# A nanobody against a charged helical surface of an XRE-family regulator

A helical surface rich in lysine and arginine poses an awkward problem: a binder must cover scattered nonpolar groups without stranding charges away from water. The target here was such a surface, on an XRE-family helix-turn-helix DNA-binding transcriptional regulator from Bacillaceae. All structures and binding changes were computed rather than measured.

Target sequence: MENNKTIKIGRLLAKVRSVKRLSQEDVEWASHISRKTISNLENDEQIPNLYTFGKLAKALGMKPSDLLIEIEKNTNYLLVIDQETEEKD

Starting nanobody: QVQLVESGGGLVQPGGSLRLSCAASRSISSFFWAGWYRQAPGKERESVASHFSSGLTLYADSVKGRFTISRDNAKNTVYLQMNSLKPEDTAVYYCTTLEDDETELSWGQGTQVTVSS

In silico complex, binder last:
Amino acid sequence: MENNKTIKIGRLLAKVRSVKRLSQEDVEWASHISRKTISNLENDEQIPNLYTFGKLAKALGMKPSDLLIEIEKNTNYLLVIDQETEEKD
Amino acid sequence: QVQLVESGGGLVQPGGSLRLSCAASRSISSFFWAGWYRQAPGKERESVASHFSSGLTLYADSVKGRFTISRDNAKNTVYLQMNSLKPEDTAVYYCTTLEDDETELSWGQGTQVTVSS
């Protein structure tokens, strides 16, 4: 029985890229993040650090704060954060 | 398979206003994103305004402060209010949407906006 939730933001990142009409290659050129890394982020095989997140948001034509709003509202981000901070060691 | 029908385009003098409407064949409450693109003669399509399901709106720098995107879920309609129009706003304006379950944009046929004295 699975007793853990993993943050899943990759589908949202791919949807934002789609509405901006950008390929992964376009994002690579604009962000200097490799296409392999972008693919891993979109498939939830990797979670971005703060610097990678900022470069990704800028390449998507968004403030990092605006991209984070979409993540909070459209993924399990806040749910997982709440669960982990309410747990006792 | 969502169908989008734009209306409200036309000829207007510089400084004038127009309101574009985009009627959707399905409930827009399920849309992740709705927005407007435009294409001027000899130029690539460019994003004008975006409305995310979260309520976030984003605008191209060239229209910020003059254009306002909104949506009316009861009427299944997305709007673009265009004020203080300039000749460089002349373009075909396309309504676009992305439903929650889709990965590709849906597009309307476009409506012509011409700003000329």

In the starting model, binder residues F32, W33, L98 and L105 gathered around target V19. The binder's CDR2 loop faced target M62, D66, E70 and K73, while CDR3 reached target R11, K15 and S18. Each design was made from the best one so far, called the incumbent.

## CDR2 and the contacts around target K15

Carrying S53->N, the binder was predicted to bind about as well as the starting design, which remained the incumbent. Serine had only grazed target N74, whereas the longer asparagine formed a hydrogen bond to it. That bond may have done little more than replace bonds to water.

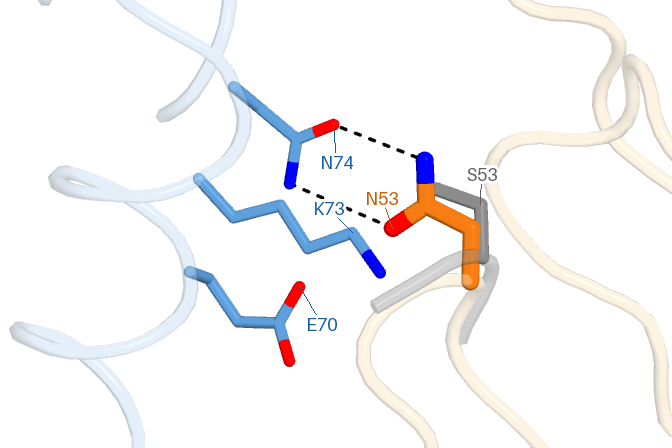
S53->N beside target E70, K73 and N74, with the old side chain gray, the new one orange and target residues blue. These views use one predicted model apiece and draw its polar contacts as dashes; the text counts only contacts that most of the models share.

Against the incumbent, S54->R + L98->F lost heavily on predicted binding. Binder S54 had hydrogen-bonded to target E70 and rested against K73, while binder L98 lay on target K15 and V19. The variant could not be placed reliably. Both mutations added bulk, so either could have crowded the interface.

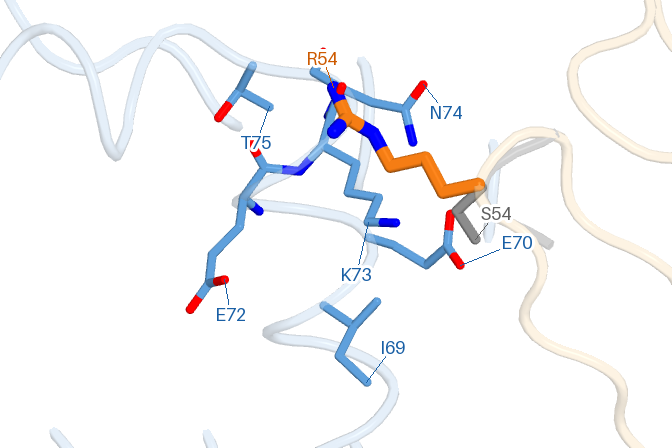
S54->R laid onto the incumbent's pose, near target E70, K73 and N74.

E102->M + T103->L made the nanobody a better predicted binder, and this design became the incumbent. Position 102 only skimmed target R11 and K15 before and after. L103 kept threonine's backbone hydrogen bond to target S18 and added contact with R11, A14 and K15. Leucine suits an alanine methyl and the hydrocarbon stems of basic residues, a plausible source of the gain, although neither mutation was tested alone. Elsewhere, binder S53 gained a hydrogen bond to target N74, and binder D100 lost its backbone bond to target R11.

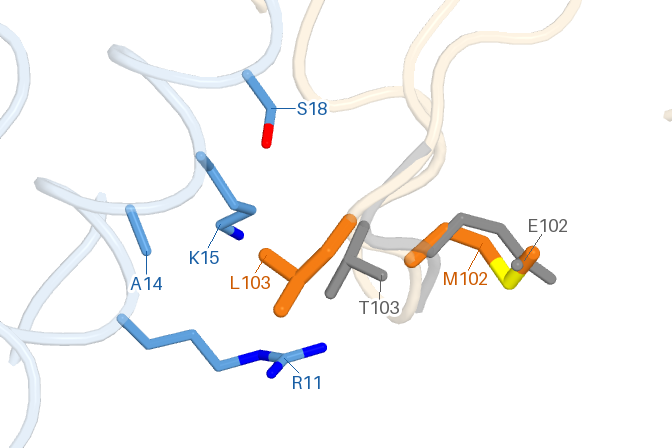
E102->M + T103->L with target R11, A14, K15 and S18.

## The aromatic contacts of CDR1 and CDR2

With F32->S + S53->E, the modelled interaction was far weaker than the incumbent's. Binder F32 had spanned target L12, K15, V19 and N74, and binder S53 had bonded to that same asparagine. No dependable pose emerged. Serine could hardly cover the ring's footprint, and the new glutamate may have been repelled by target E70.

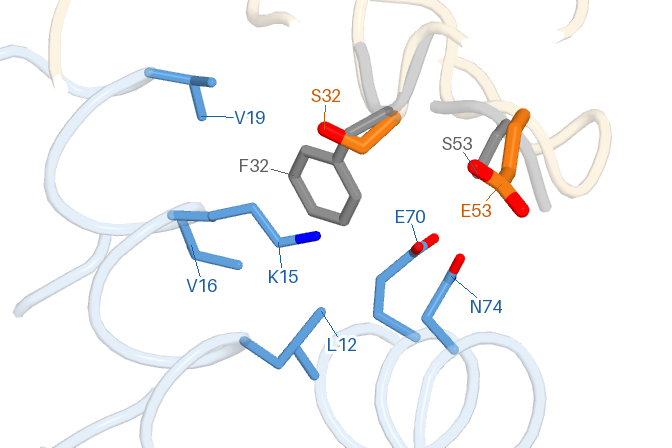
F32->S + S53->E laid onto the incumbent's pose, among target L12, K15, V19, E70 and N74.

F52->Y + L103->Y fell far behind the incumbent in computed binding. Binder F52 had leaned on target E70, and binder L103 had covered target R11, A14 and K15. The tyrosines' contacts were uncertain, leaving both the added hydroxyl at 52 and the larger ring at 103 as possible causes.

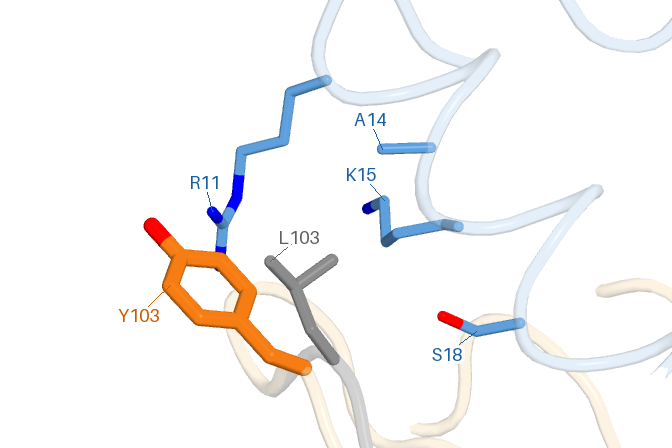
L103->Y overlaid on the incumbent's pose, with target R11, A14, K15 and S18.

Relative to the incumbent, F52->Y + L98->G gave a much poorer predicted binder. The original side chains had touched target E70 and target K15 and V19, respectively, and the variant had no trustworthy placement. Glycine removed a nonpolar side chain and probably loosened CDR3, but its effect could not be separated from the tyrosine's.

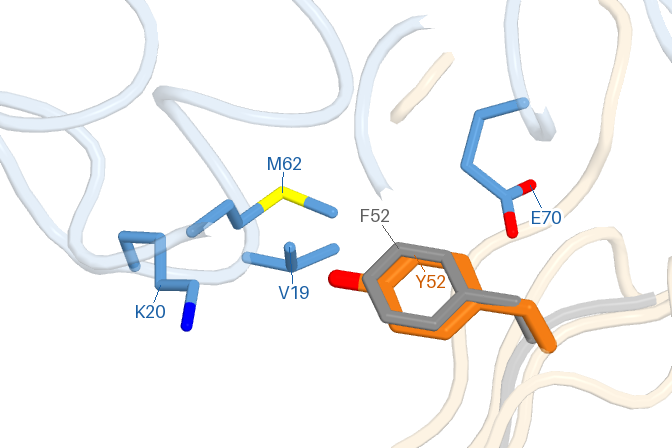
F52->Y overlaid on the incumbent's pose, with target V19, K20, M62 and E70.

## The CDR2 serines near target E70 and N74

Carrying S54->D + D101->E, the binder was expected to hold the target far more weakly. Binder S54 had bonded to target E70, and the backbone of binder D101 to target R11. The new contacts could not be established. Aspartate would put a negative charge beside target E70 in place of a hydrogen-bond donor, though lengthening residue 101 may also have mattered.

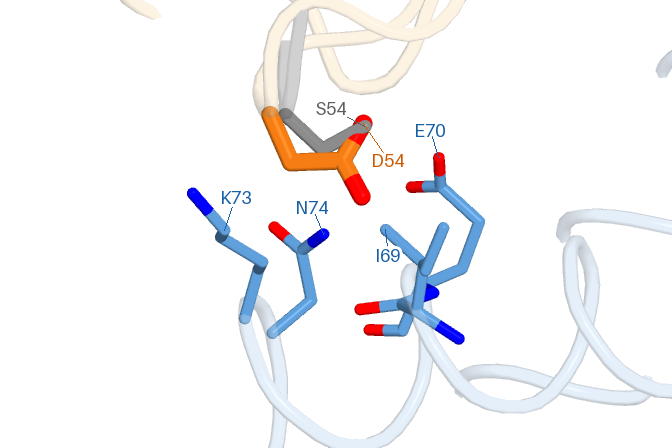
S54->D laid onto the incumbent's pose, near target I69, E70, K73 and N74.

S54->Y alone lost to the incumbent by a wide predicted margin. Serine's fit against target E70 and K73 gave way to an unresolved pose. Tyrosine also has a hydroxyl, but carries it at the far end of a ring, which suggested that this position needed a small residue.

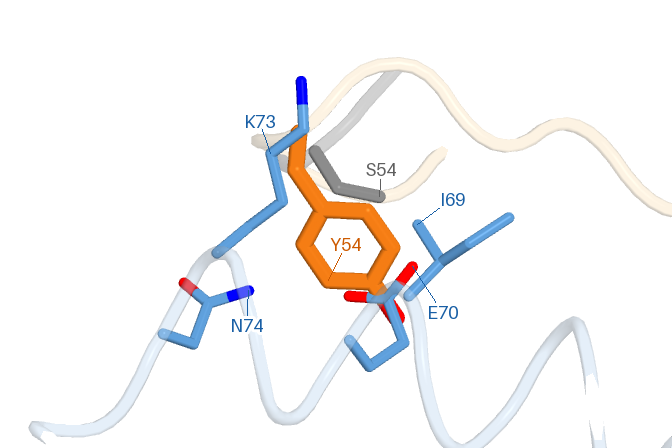
S54->Y laid onto the incumbent's pose, near target I69, E70, K73 and N74.

S53->W improved predicted binding and was carried forward. Serine's hydrogen bond to target N74 disappeared, tryptophan made no persistent target contact, and binder L58 lost its contact with target M62. The contacts therefore did not explain the gain, although they indicated that the hydrogen bond was dispensable.

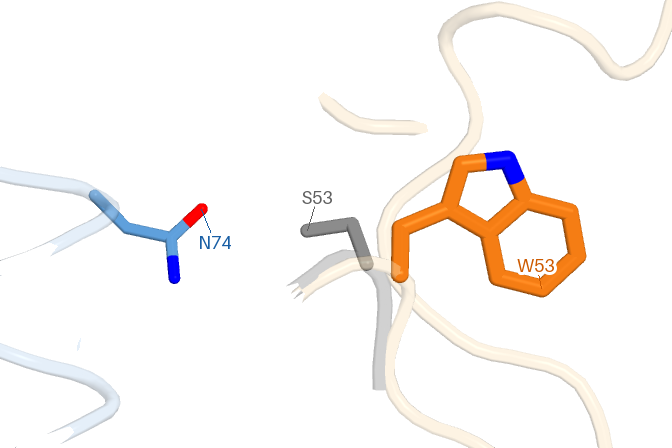
S53->W with target N74.

## The CDR3 flank and the surroundings of CDR2

With L58->Y + L103->M, the computed interaction was far weaker than that of the new incumbent. Binder L58 had only brushed target K20 and D66, whereas binder L103 sat against target R11, A14 and K15. The variant's pose was unreliable. A bulky ring at 58 or a more flexible chain at 103 could have been responsible.

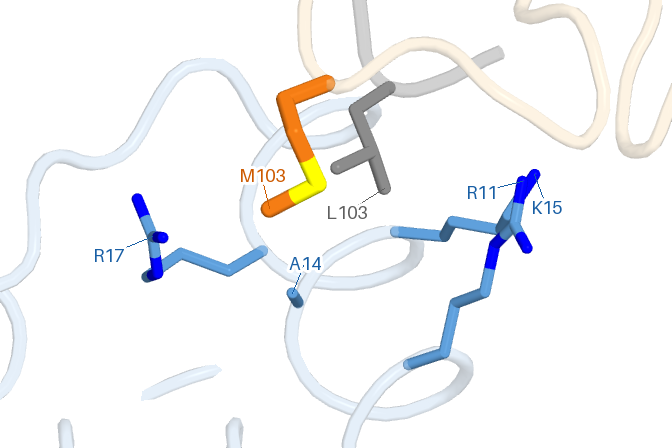
L103->M with target R11, A14, K15 and R17.

Against the incumbent, F32->E + L103->Y lost badly on predicted binding. Both original side chains had touched target K15, with F32 also covering target L12 and V19, and no credible arrangement replaced theirs. Glutamate might pair with a lysine, but burying it beside leucine and valine would probably be costly. The tyrosine's share remained unknown.

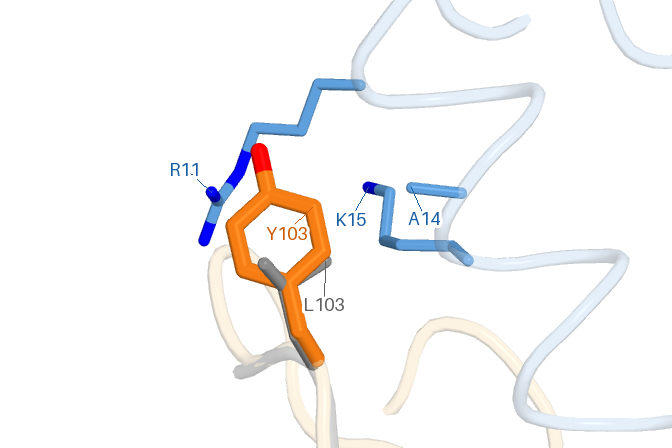
L103->Y overlaid on the incumbent's pose, with target R11, A14 and K15.

F52->Y by itself made the nanobody a far poorer predicted binder. Phenylalanine had lain against target E70, while the tyrosine variant found no well-defined pose. The only difference was a hydroxyl, which perhaps lacked room or a bonding partner. This mutation might thus have sufficed to sink both earlier designs that contained it.

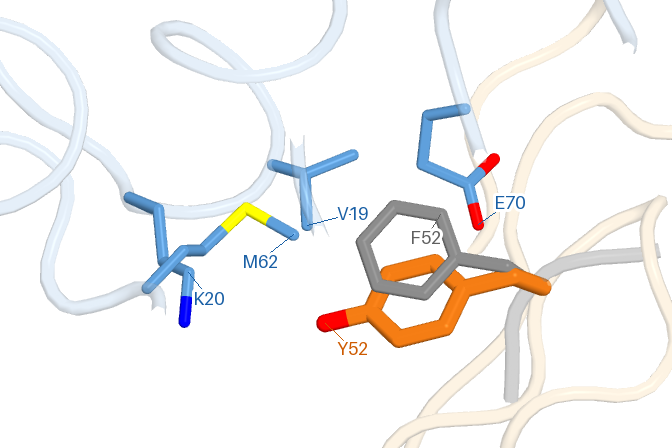
F52->Y overlaid on the incumbent's pose, with target V19, K20, M62 and E70.

Carrying S54->L + L56->M, the binder formed a much weaker modelled interaction. S54 had bonded to target E70 and, through backbone, to K73, while binder L56 rested on target D66. The new geometry was uncertain. Leucine is larger than serine and lacks its hydroxyl, so the loss fitted a need for a small polar residue at 54, though methionine may have contributed.

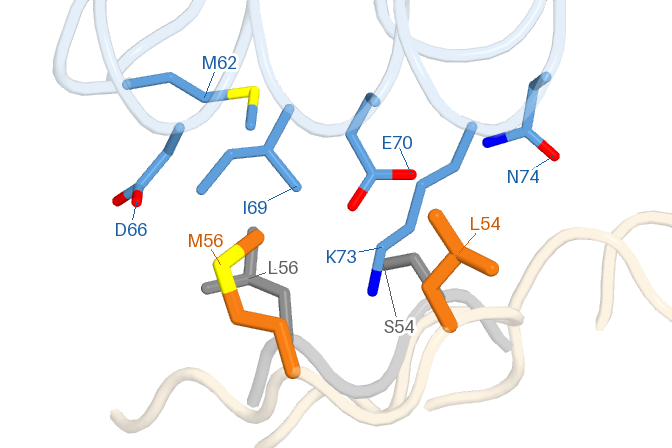
S54->L + L56->M laid onto the incumbent's pose, with target M62, D66, E70 and K73.

L103->T + L105->F trailed the incumbent in predicted binding. Threonine kept none of leucine's steady contacts with target R11, A14, K15 and S18, while F105 touched target S18, V19 and R21 as L105 had. Binder Y37 lost its hydrogen bond to the target V19 backbone, and binder L98 lost contact with target K15. Binder D100 regained its backbone bond to target R11, and binder R45 no longer sat near the like-charged target R21, but these changes evidently did not compensate. The result was consistent with a preference for leucine at 103, without isolating it.

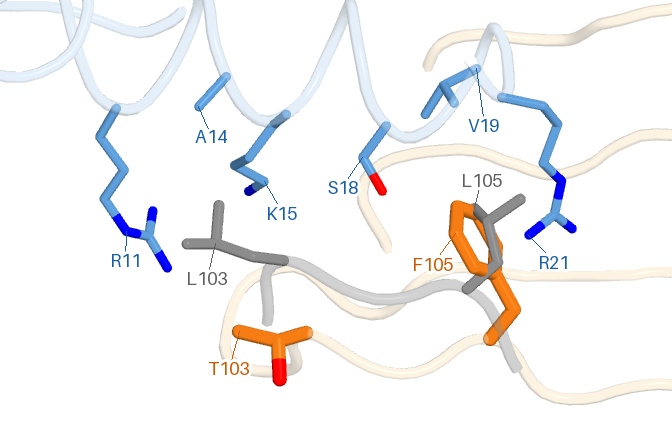
L103->T + L105->F with target R11, A14, K15, S18, V19 and R21.

Relative to the incumbent, F52->M + L56->I produced a far worse binder by prediction. The ring at 52 had met target E70 and the leucine at 56 had met target D66, but their replacements could not be located with confidence. Both mutations preserved nonpolar character, suggesting that shape mattered at one or both positions.

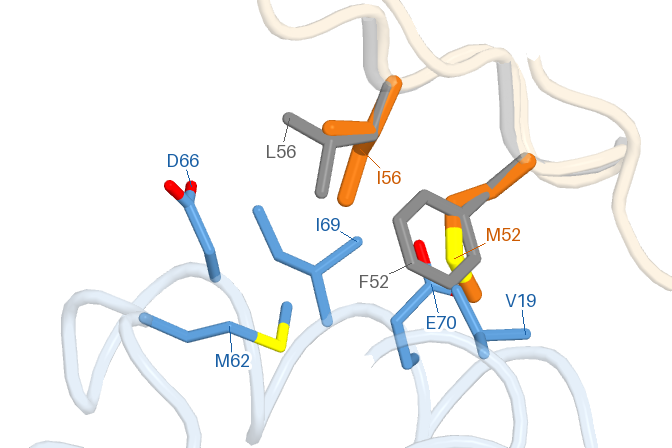
F52->M + L56->I laid onto the incumbent's pose, with target V19, M62, D66 and E70.

## Around target V19 and K20

With W33->Y + L58->E, the predicted interaction was stronger, and the design became the incumbent. Y33 retained tryptophan's contact with target V19. Where leucine had scarcely reached target K20 and D66, E58 formed a salt bridge with the lysine while lying near the negatively charged aspartate. The attraction plausibly outweighed the repulsion, although the smaller ring at 33 may also have helped.

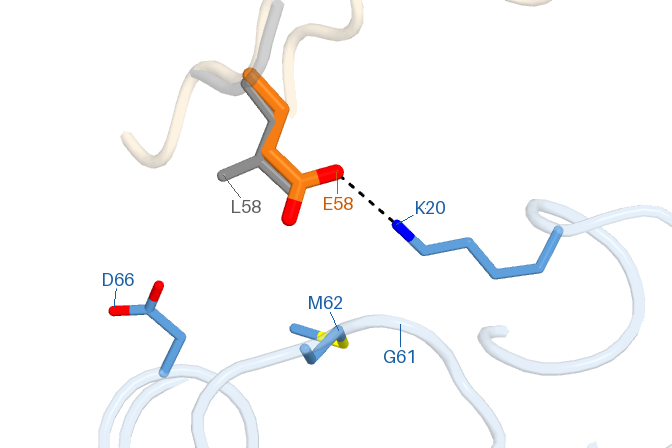
L58->E with target K20, G61, M62 and D66.

Against that incumbent, L98->F lost by a large margin in computed binding and was discarded. Phenylalanine kept leucine's contacts with target K15 and V19 and added S18. However, binder F32 lost contact with target V19, binder S54 lost its backbone bond to target K73, and binder E58 was no longer close to target D66. The ring may have wedged the partners out of register, gaining local contact at the expense of the wider fit.

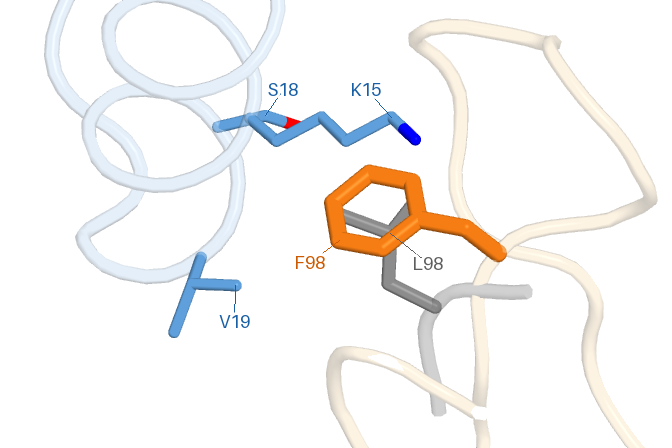
L98->F with target K15, S18 and V19.

## The interface as a whole

The best design carried W33->Y + S53->W + L58->E + E102->M + T103->L. Its interface was modelled with confidence, and its predicted binding was far better than that of the start.

Final sequence: QVQLVESGGGLVQPGGSLRLSCAASRSISSFFYAGWYRQAPGKERESVASHFWSGLTEYADSVKGRFTISRDNAKNTVYLQMNSLKPEDTAVYYCTTLEDDMLELSWGQGTQVTVSS

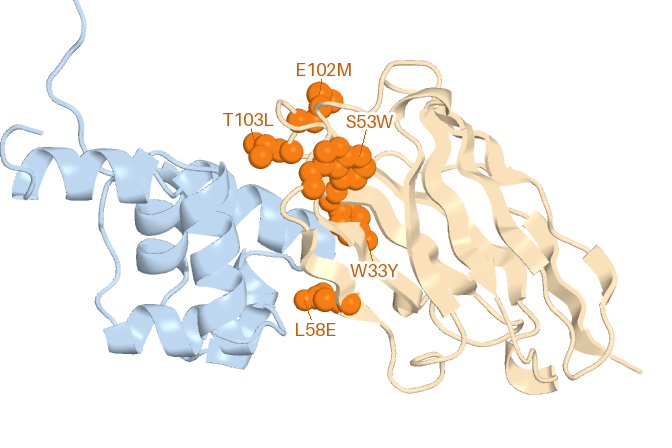
The final complex, with the target pale blue, the binder pale orange and side chains that differ from the start as orange spheres.

The predictions favored a largely nonpolar collar around target V19, formed by binder F32, Y33, F52, L98 and L105, with binder Y37 bonding to the valine's backbone and binder W107 lying against target R21. Single mutations supported phenylalanine over tyrosine at 52, leucine over phenylalanine at 98, and a small serine over tyrosine at 54, facing target E70. They also favored tryptophan at 53, for no evident contact reason.

Paired mutations pointed, less firmly, to an aromatic ring at 32, leucine at 103 along target R11, A14 and K15, and glutamate at 58 opposite target K20. The predictions argued against enlarging 54 or 98, stripping side chains from the collar, or putting an acid at 32 or 54. Overall, they favored closely fitted nonpolar residues at the center, with added charge at the rim where an opposite charge was within reach.